The target is 2-aminomuconate deaminase: MTSSNLQRELINPAGSEILYDNYHFSQGVKVGSSIWVSGQVGLNNNFQPADGIVAQTRIAFQSIESILKEAGATMADIVELTSFHIDLHGEIEAFSAVKDEYVARNYPAWTAVGVTQLAVPGLLVEIRAVAVLGSGKE

The starting binder is a nanobody, numbered sequentially: EVQLVESGGGLVQPGRSLTLSCAASGFTVSDYFMGWYRQAPGKQRELVAAILKKSTYYADSVKGRFTISRDNAKNSIYLQMNSLRPEDTALYYCARIDLEDGDGNFVWGQGTQVTVSS

All structures here are computed rather than measured, so read every effect on binding as a prediction.

Suppose the nanobody carries L99G. Would it bind more poorly? No, it is predicted to do about as well. Binder Leu99 rests against target Phe47, whereas glycine only grazes target Ala119. New contacts with target Asn22 and Tyr23 elsewhere may offset the loss. The start remains the template, the running best on which each trial builds.

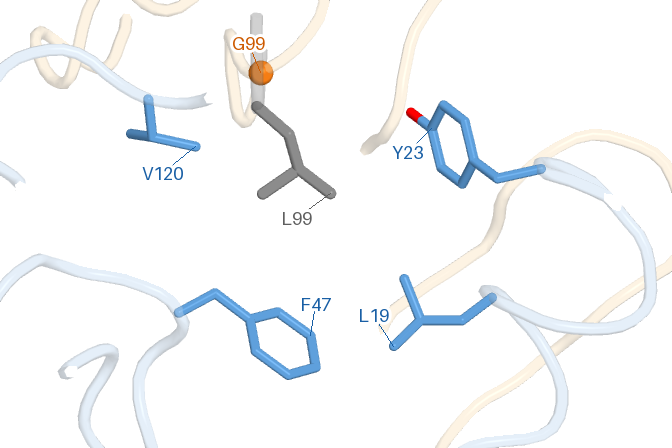
L99G is shown with the old side chain gray, the new residue orange, and target Leu19, Tyr23, Phe47 and Val120 blue. These views use one predicted model apiece and draw its polar contacts as dashes; the text counts only contacts that most of the models share.

Is the L52I variant predicted to be the better binder? No, far worse. Leu52, in the binder's CDR2 loop, lies against target Ile18 and Asn22. Isoleucine branches closer to the backbone, which may spoil that fit, but the variant cannot be placed reliably on the target.

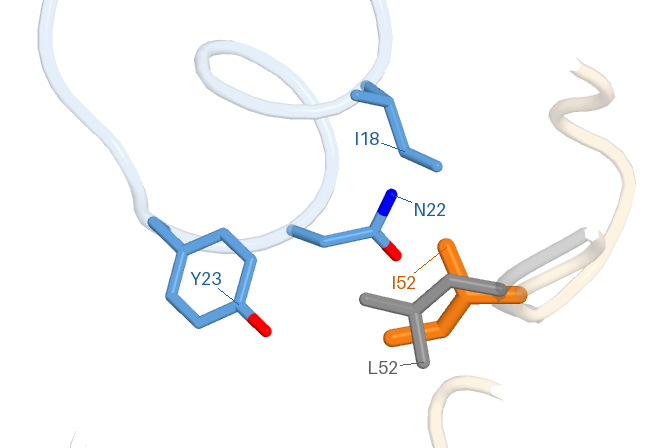
L52I is shown with target Ile18, Asn22 and Tyr23.

Is L52Y likely to make the binder stickier? No, it is predicted to be far less sticky. Again no dependable pose emerges. Since both an isomer and a larger ring fare badly, this spot seems to favor leucine's particular shape.

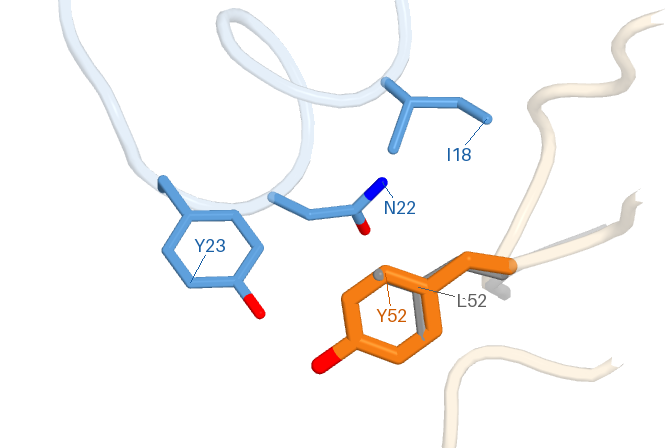
L52Y appears beside target Ile18, Asn22 and Tyr23.

Is F106H worth making? Not for binding; little change is expected. In the binder's CDR3 loop, histidine keeps phenylalanine's contact with target Gln48 and adds a hydrogen bond to the backbone of target Asn46. Such a bond replaces one with water, which may explain the lack of gain.

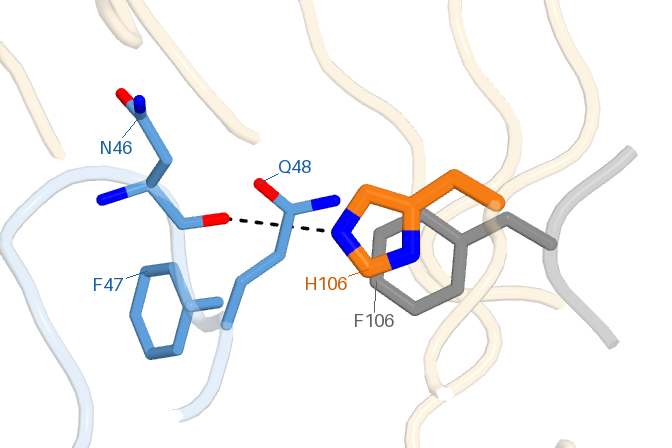
F106H is shown with target Asn46, Phe47 and Gln48.

Suppose T56W is present. Would the binder be poorer? Yes, it is predicted to be far poorer. Thr56 in CDR2 only brushes target Ile18, and tryptophan leaves no trustworthy pose. Its bulk might disturb the loop, though the contacts cannot tell us.

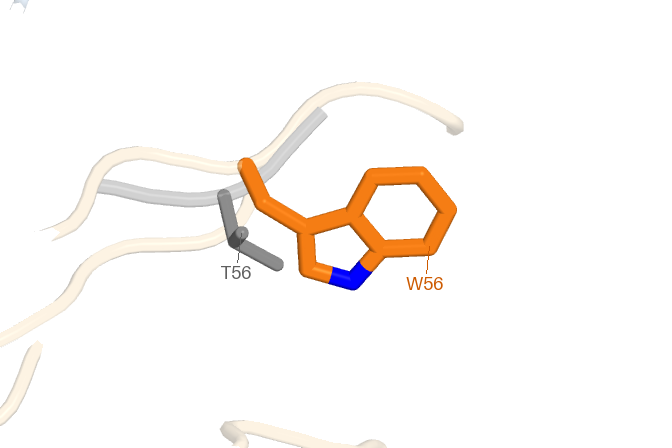
T56W is shown with no target residue close enough to draw.

Is the K53G variant predicted to bind better? Yes, and it becomes the template. Either residue at this CDR2 position scarcely reaches target Asn22. However, binder Leu52 gains a backbone hydrogen bond to that asparagine and contact with target Tyr23. Binder Leu99 also meets target Val120, while binder Asp103 leaves target Gln48. Glycine's flexibility may let the loop settle closer.

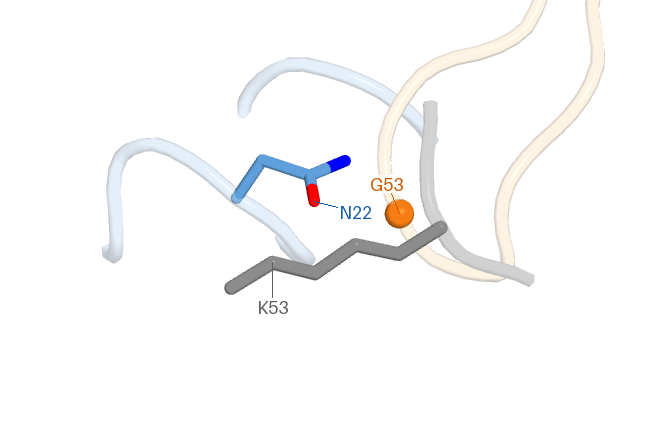
K53G appears beside target Asn22.

Is F106R likely to make the binder stickier? No, predicted binding is about unchanged. Arginine trades the ring's packing against target Gln48 for hydrogen bonds to the backbone of target Asn46 and Phe47, apparently an even exchange.

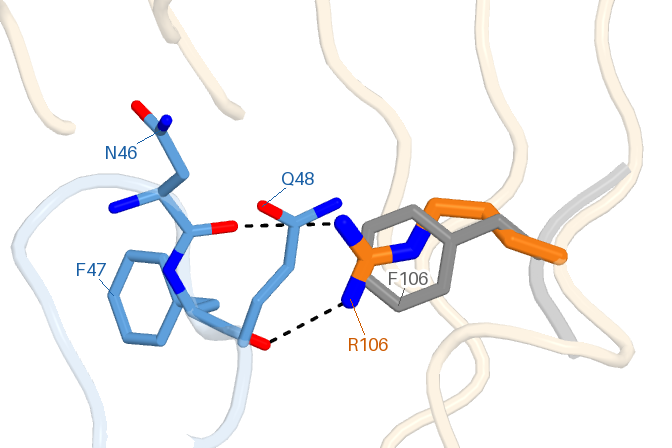
F106R is shown with target Asn46, Phe47 and Gln48.

Are S55R and Y57N worth making together? Probably not; binding is predicted to fall sharply. In the template's CDR2, Ser55 touches target Ile18 and hydrogen-bonds to target Asp21, while binder Tyr57 covers target Gly15. The variant has no reliable pose. Arginine may be too long here, but neither edit is tested alone.

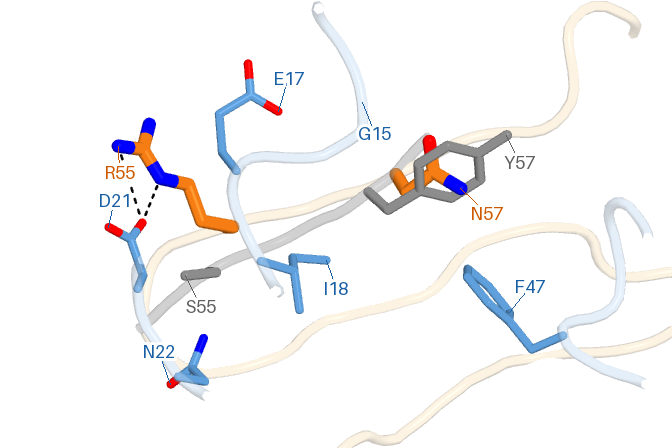
S55R and Y57N appear with target Gly15, Glu17, Ile18, Asp21, Asn22 and Phe47.

Suppose G53F and Y57H are both present. Would binding suffer? Yes, a large loss is predicted. The edits replace the binder's flexible glycine near target Asn22 and shrink its ring over target Gly15. With no credible pose to inspect, their effects cannot be separated.

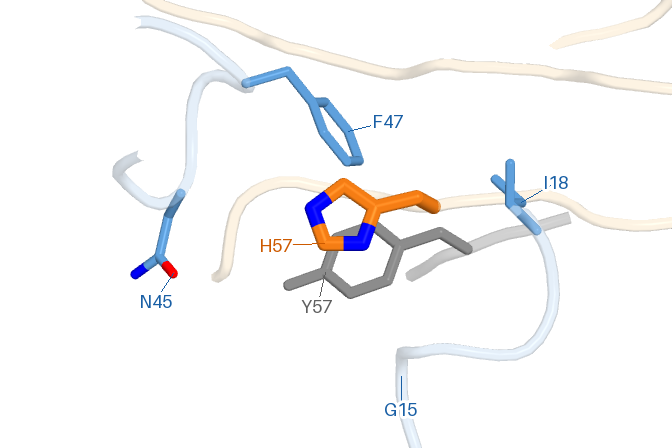
Y57H is shown with target Gly15, Ile18, Asn45 and Phe47.

Is the variant with E100F and F106W predicted to be the better binder? Yes, far better, and both CDR3 edits enter the template. Binder Glu100 lies against target Tyr23, and phenylalanine reaches target Ala119 as well. Binder Trp106 keeps the contact with target Gln48 and extends to target Phe47. Broader aromatic surfaces plausibly shield more nonpolar area from water, although the credit belongs to the pair.

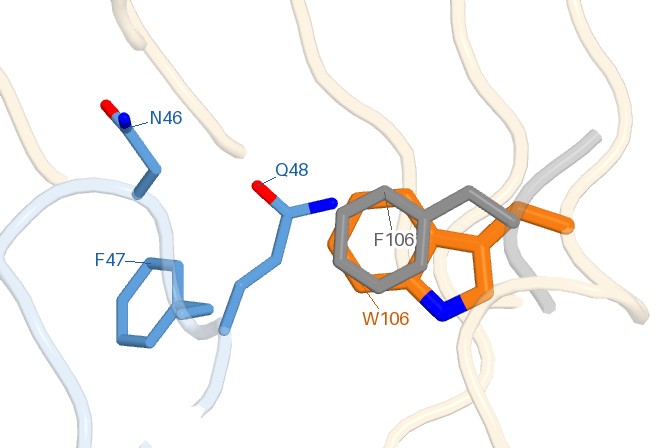
F106W appears beside target Asn46, Phe47 and Gln48.

Is G102K likely to make the binder stickier? Yes, it is predicted to be stickier, and the edit joins the template. Like glycine, this CDR3 lysine only skims target Pro121. Binder Phe100 now reaches target Val120, so the benefit may come indirectly through the loop's shape.

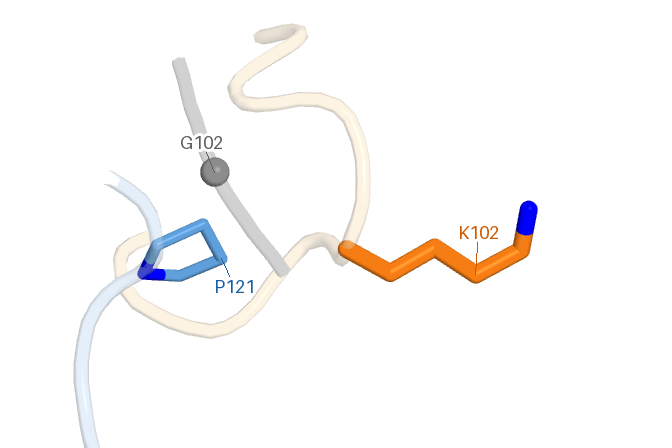
G102K is shown near target Pro121, with the old binder laid onto the new pose.

Are K102M and W106Q worth making? Probably not; predicted binding drops steeply. Methionine only brushes target Gln117 and Pro121. Glutamine gives up tryptophan's packing against target Phe47 and hardly reaches target Gln48. Losing the large ring is a plausible cause, though methionine may contribute.

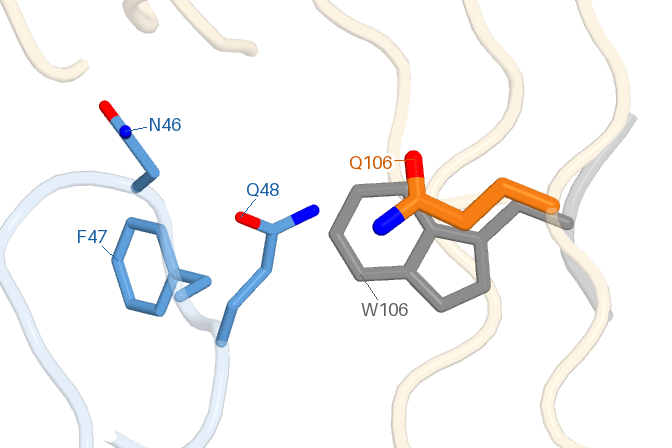
W106Q is shown with target Asn46, Phe47 and Gln48.

Suppose S55D is present. Would the binder be poorer? No, it is predicted to be about as good. Aspartate still lies against target Glu17 and Ile18, but hydrogen-bonds to target Asn22 instead of Asp21. That bond may help offset the repulsion from placing a negative charge near target Asp21. The template keeps serine.

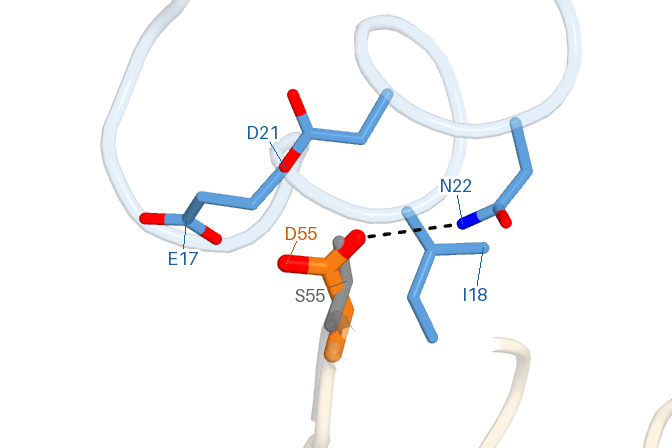
S55D appears among target Glu17, Ile18, Asp21 and Asn22.

Is the A50E variant predicted to bind better? No, far worse. Ala50 in CDR2 sits just within reach of target Ile18. Glutamate presses against target Phe47, and the binder's framework Leu47 loses contact with that ring. Crowding, or a charge in nonpolar surroundings, could be responsible.

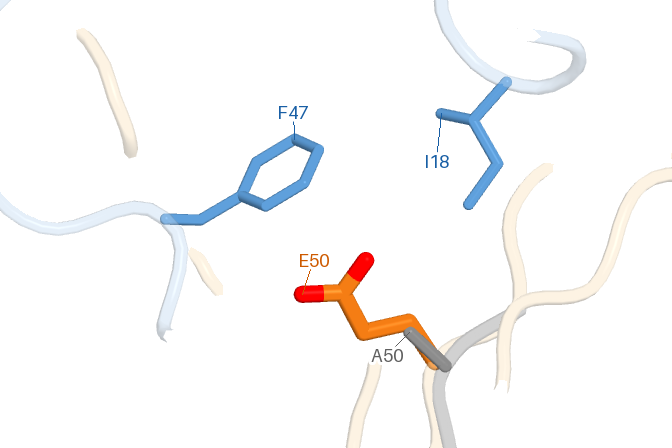
A50E is shown with target Ile18 and Phe47.

Is Y57D likely to make the binder stickier? No, little change is predicted, and the template keeps tyrosine. Its packing against target Gly15 gives way to glancing contacts with target Gly15, Ile18 and Phe47, suggesting that the binder's ring contributes little in this template.

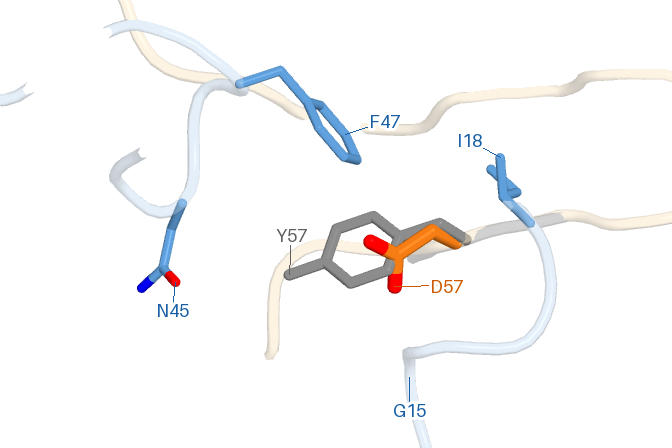
Y57D appears with target Gly15, Ile18, Asn45 and Phe47.

Are F100K and K102P worth making together? Probably not; binding is predicted to fall. Lysine loses phenylalanine's contacts with target Tyr23, Ala119 and Val120, and binder Trp106 comes away from target Phe47. Proline settles against target Pro49 and Pro121, which apparently does not make up the difference.

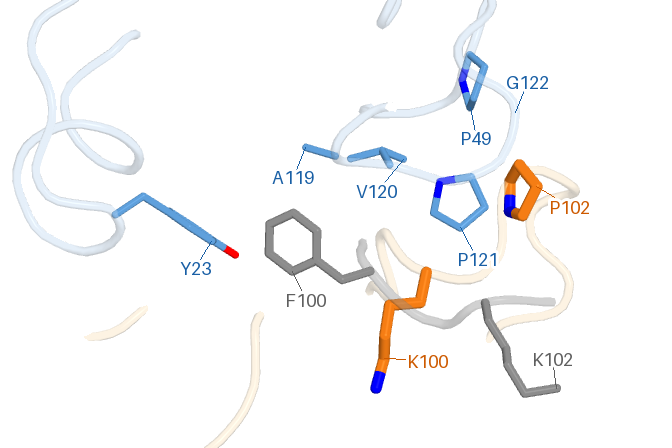
F100K and K102P are shown with target Tyr23, Pro49, Ala119, Val120 and Pro121.

Suppose A50W is present. Would the binder be poorer? Yes, it is predicted to be far poorer. Tryptophan meets target Ile18 and Phe47 more fully than alanine does, while binder Ser55 loses contact with target Glu17. Since charged and aromatic replacements both do badly, size is the likelier shared problem.

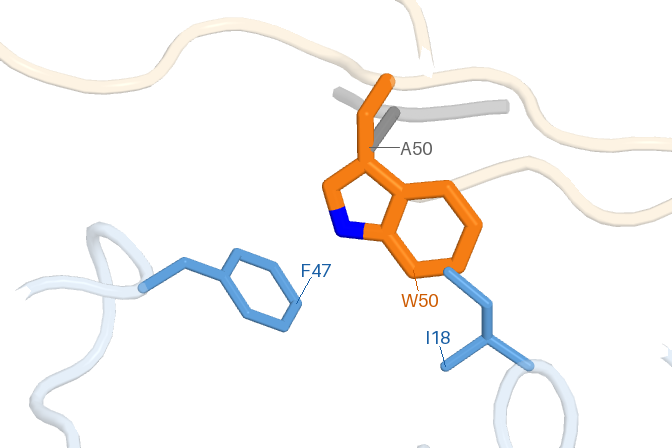
A50W appears beside target Ile18 and Phe47.

The best design overall carries K53G, E100F, G102K and F106W, and is predicted to bind far better than the start: EVQLVESGGGLVQPGRSLTLSCAASGFTVSDYFMGWYRQAPGKQRELVAAILGKSTYYADSVKGRFTISRDNAKNSIYLQMNSLRPEDTALYYCARIDLFDKDGNWVWGQGTQVTVSS

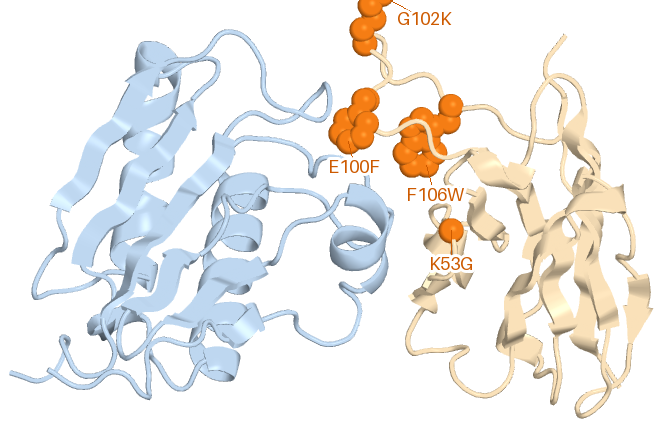
The final complex shows the target in pale blue and the binder in pale orange, with side chains that differ from the start as orange spheres.

For this target, the predictions favor a pair of aromatic residues in the binder's CDR3: Phe100 against target Tyr23, Ala119 and Val120, and Trp106 against target Phe47 and Gln48. Between them, lysine is preferred to glycine at 102. In CDR2 they favor a small Ala50, a flexible Gly53, and Leu52 fitted against target Ile18, Asn22 and Tyr23. The modeled interface also includes binder Phe33 on target Ile18 and Phe47, and hydrogen bonds from framework Tyr37, Arg45 and Leu47 to target Asn46, though no trial edits these residues.

Binder positions 55, 57 and 99 each tolerate a substitution, without predicted gain. The predictions argue against bulk at binder positions 50 and 56, isoleucine or tyrosine at 52, and combinations that swap either CDR3 ring for a polar chain. They reward nonpolar coverage where there seems to be room for it, while an extra contact or hydrogen bond alone promises no improvement.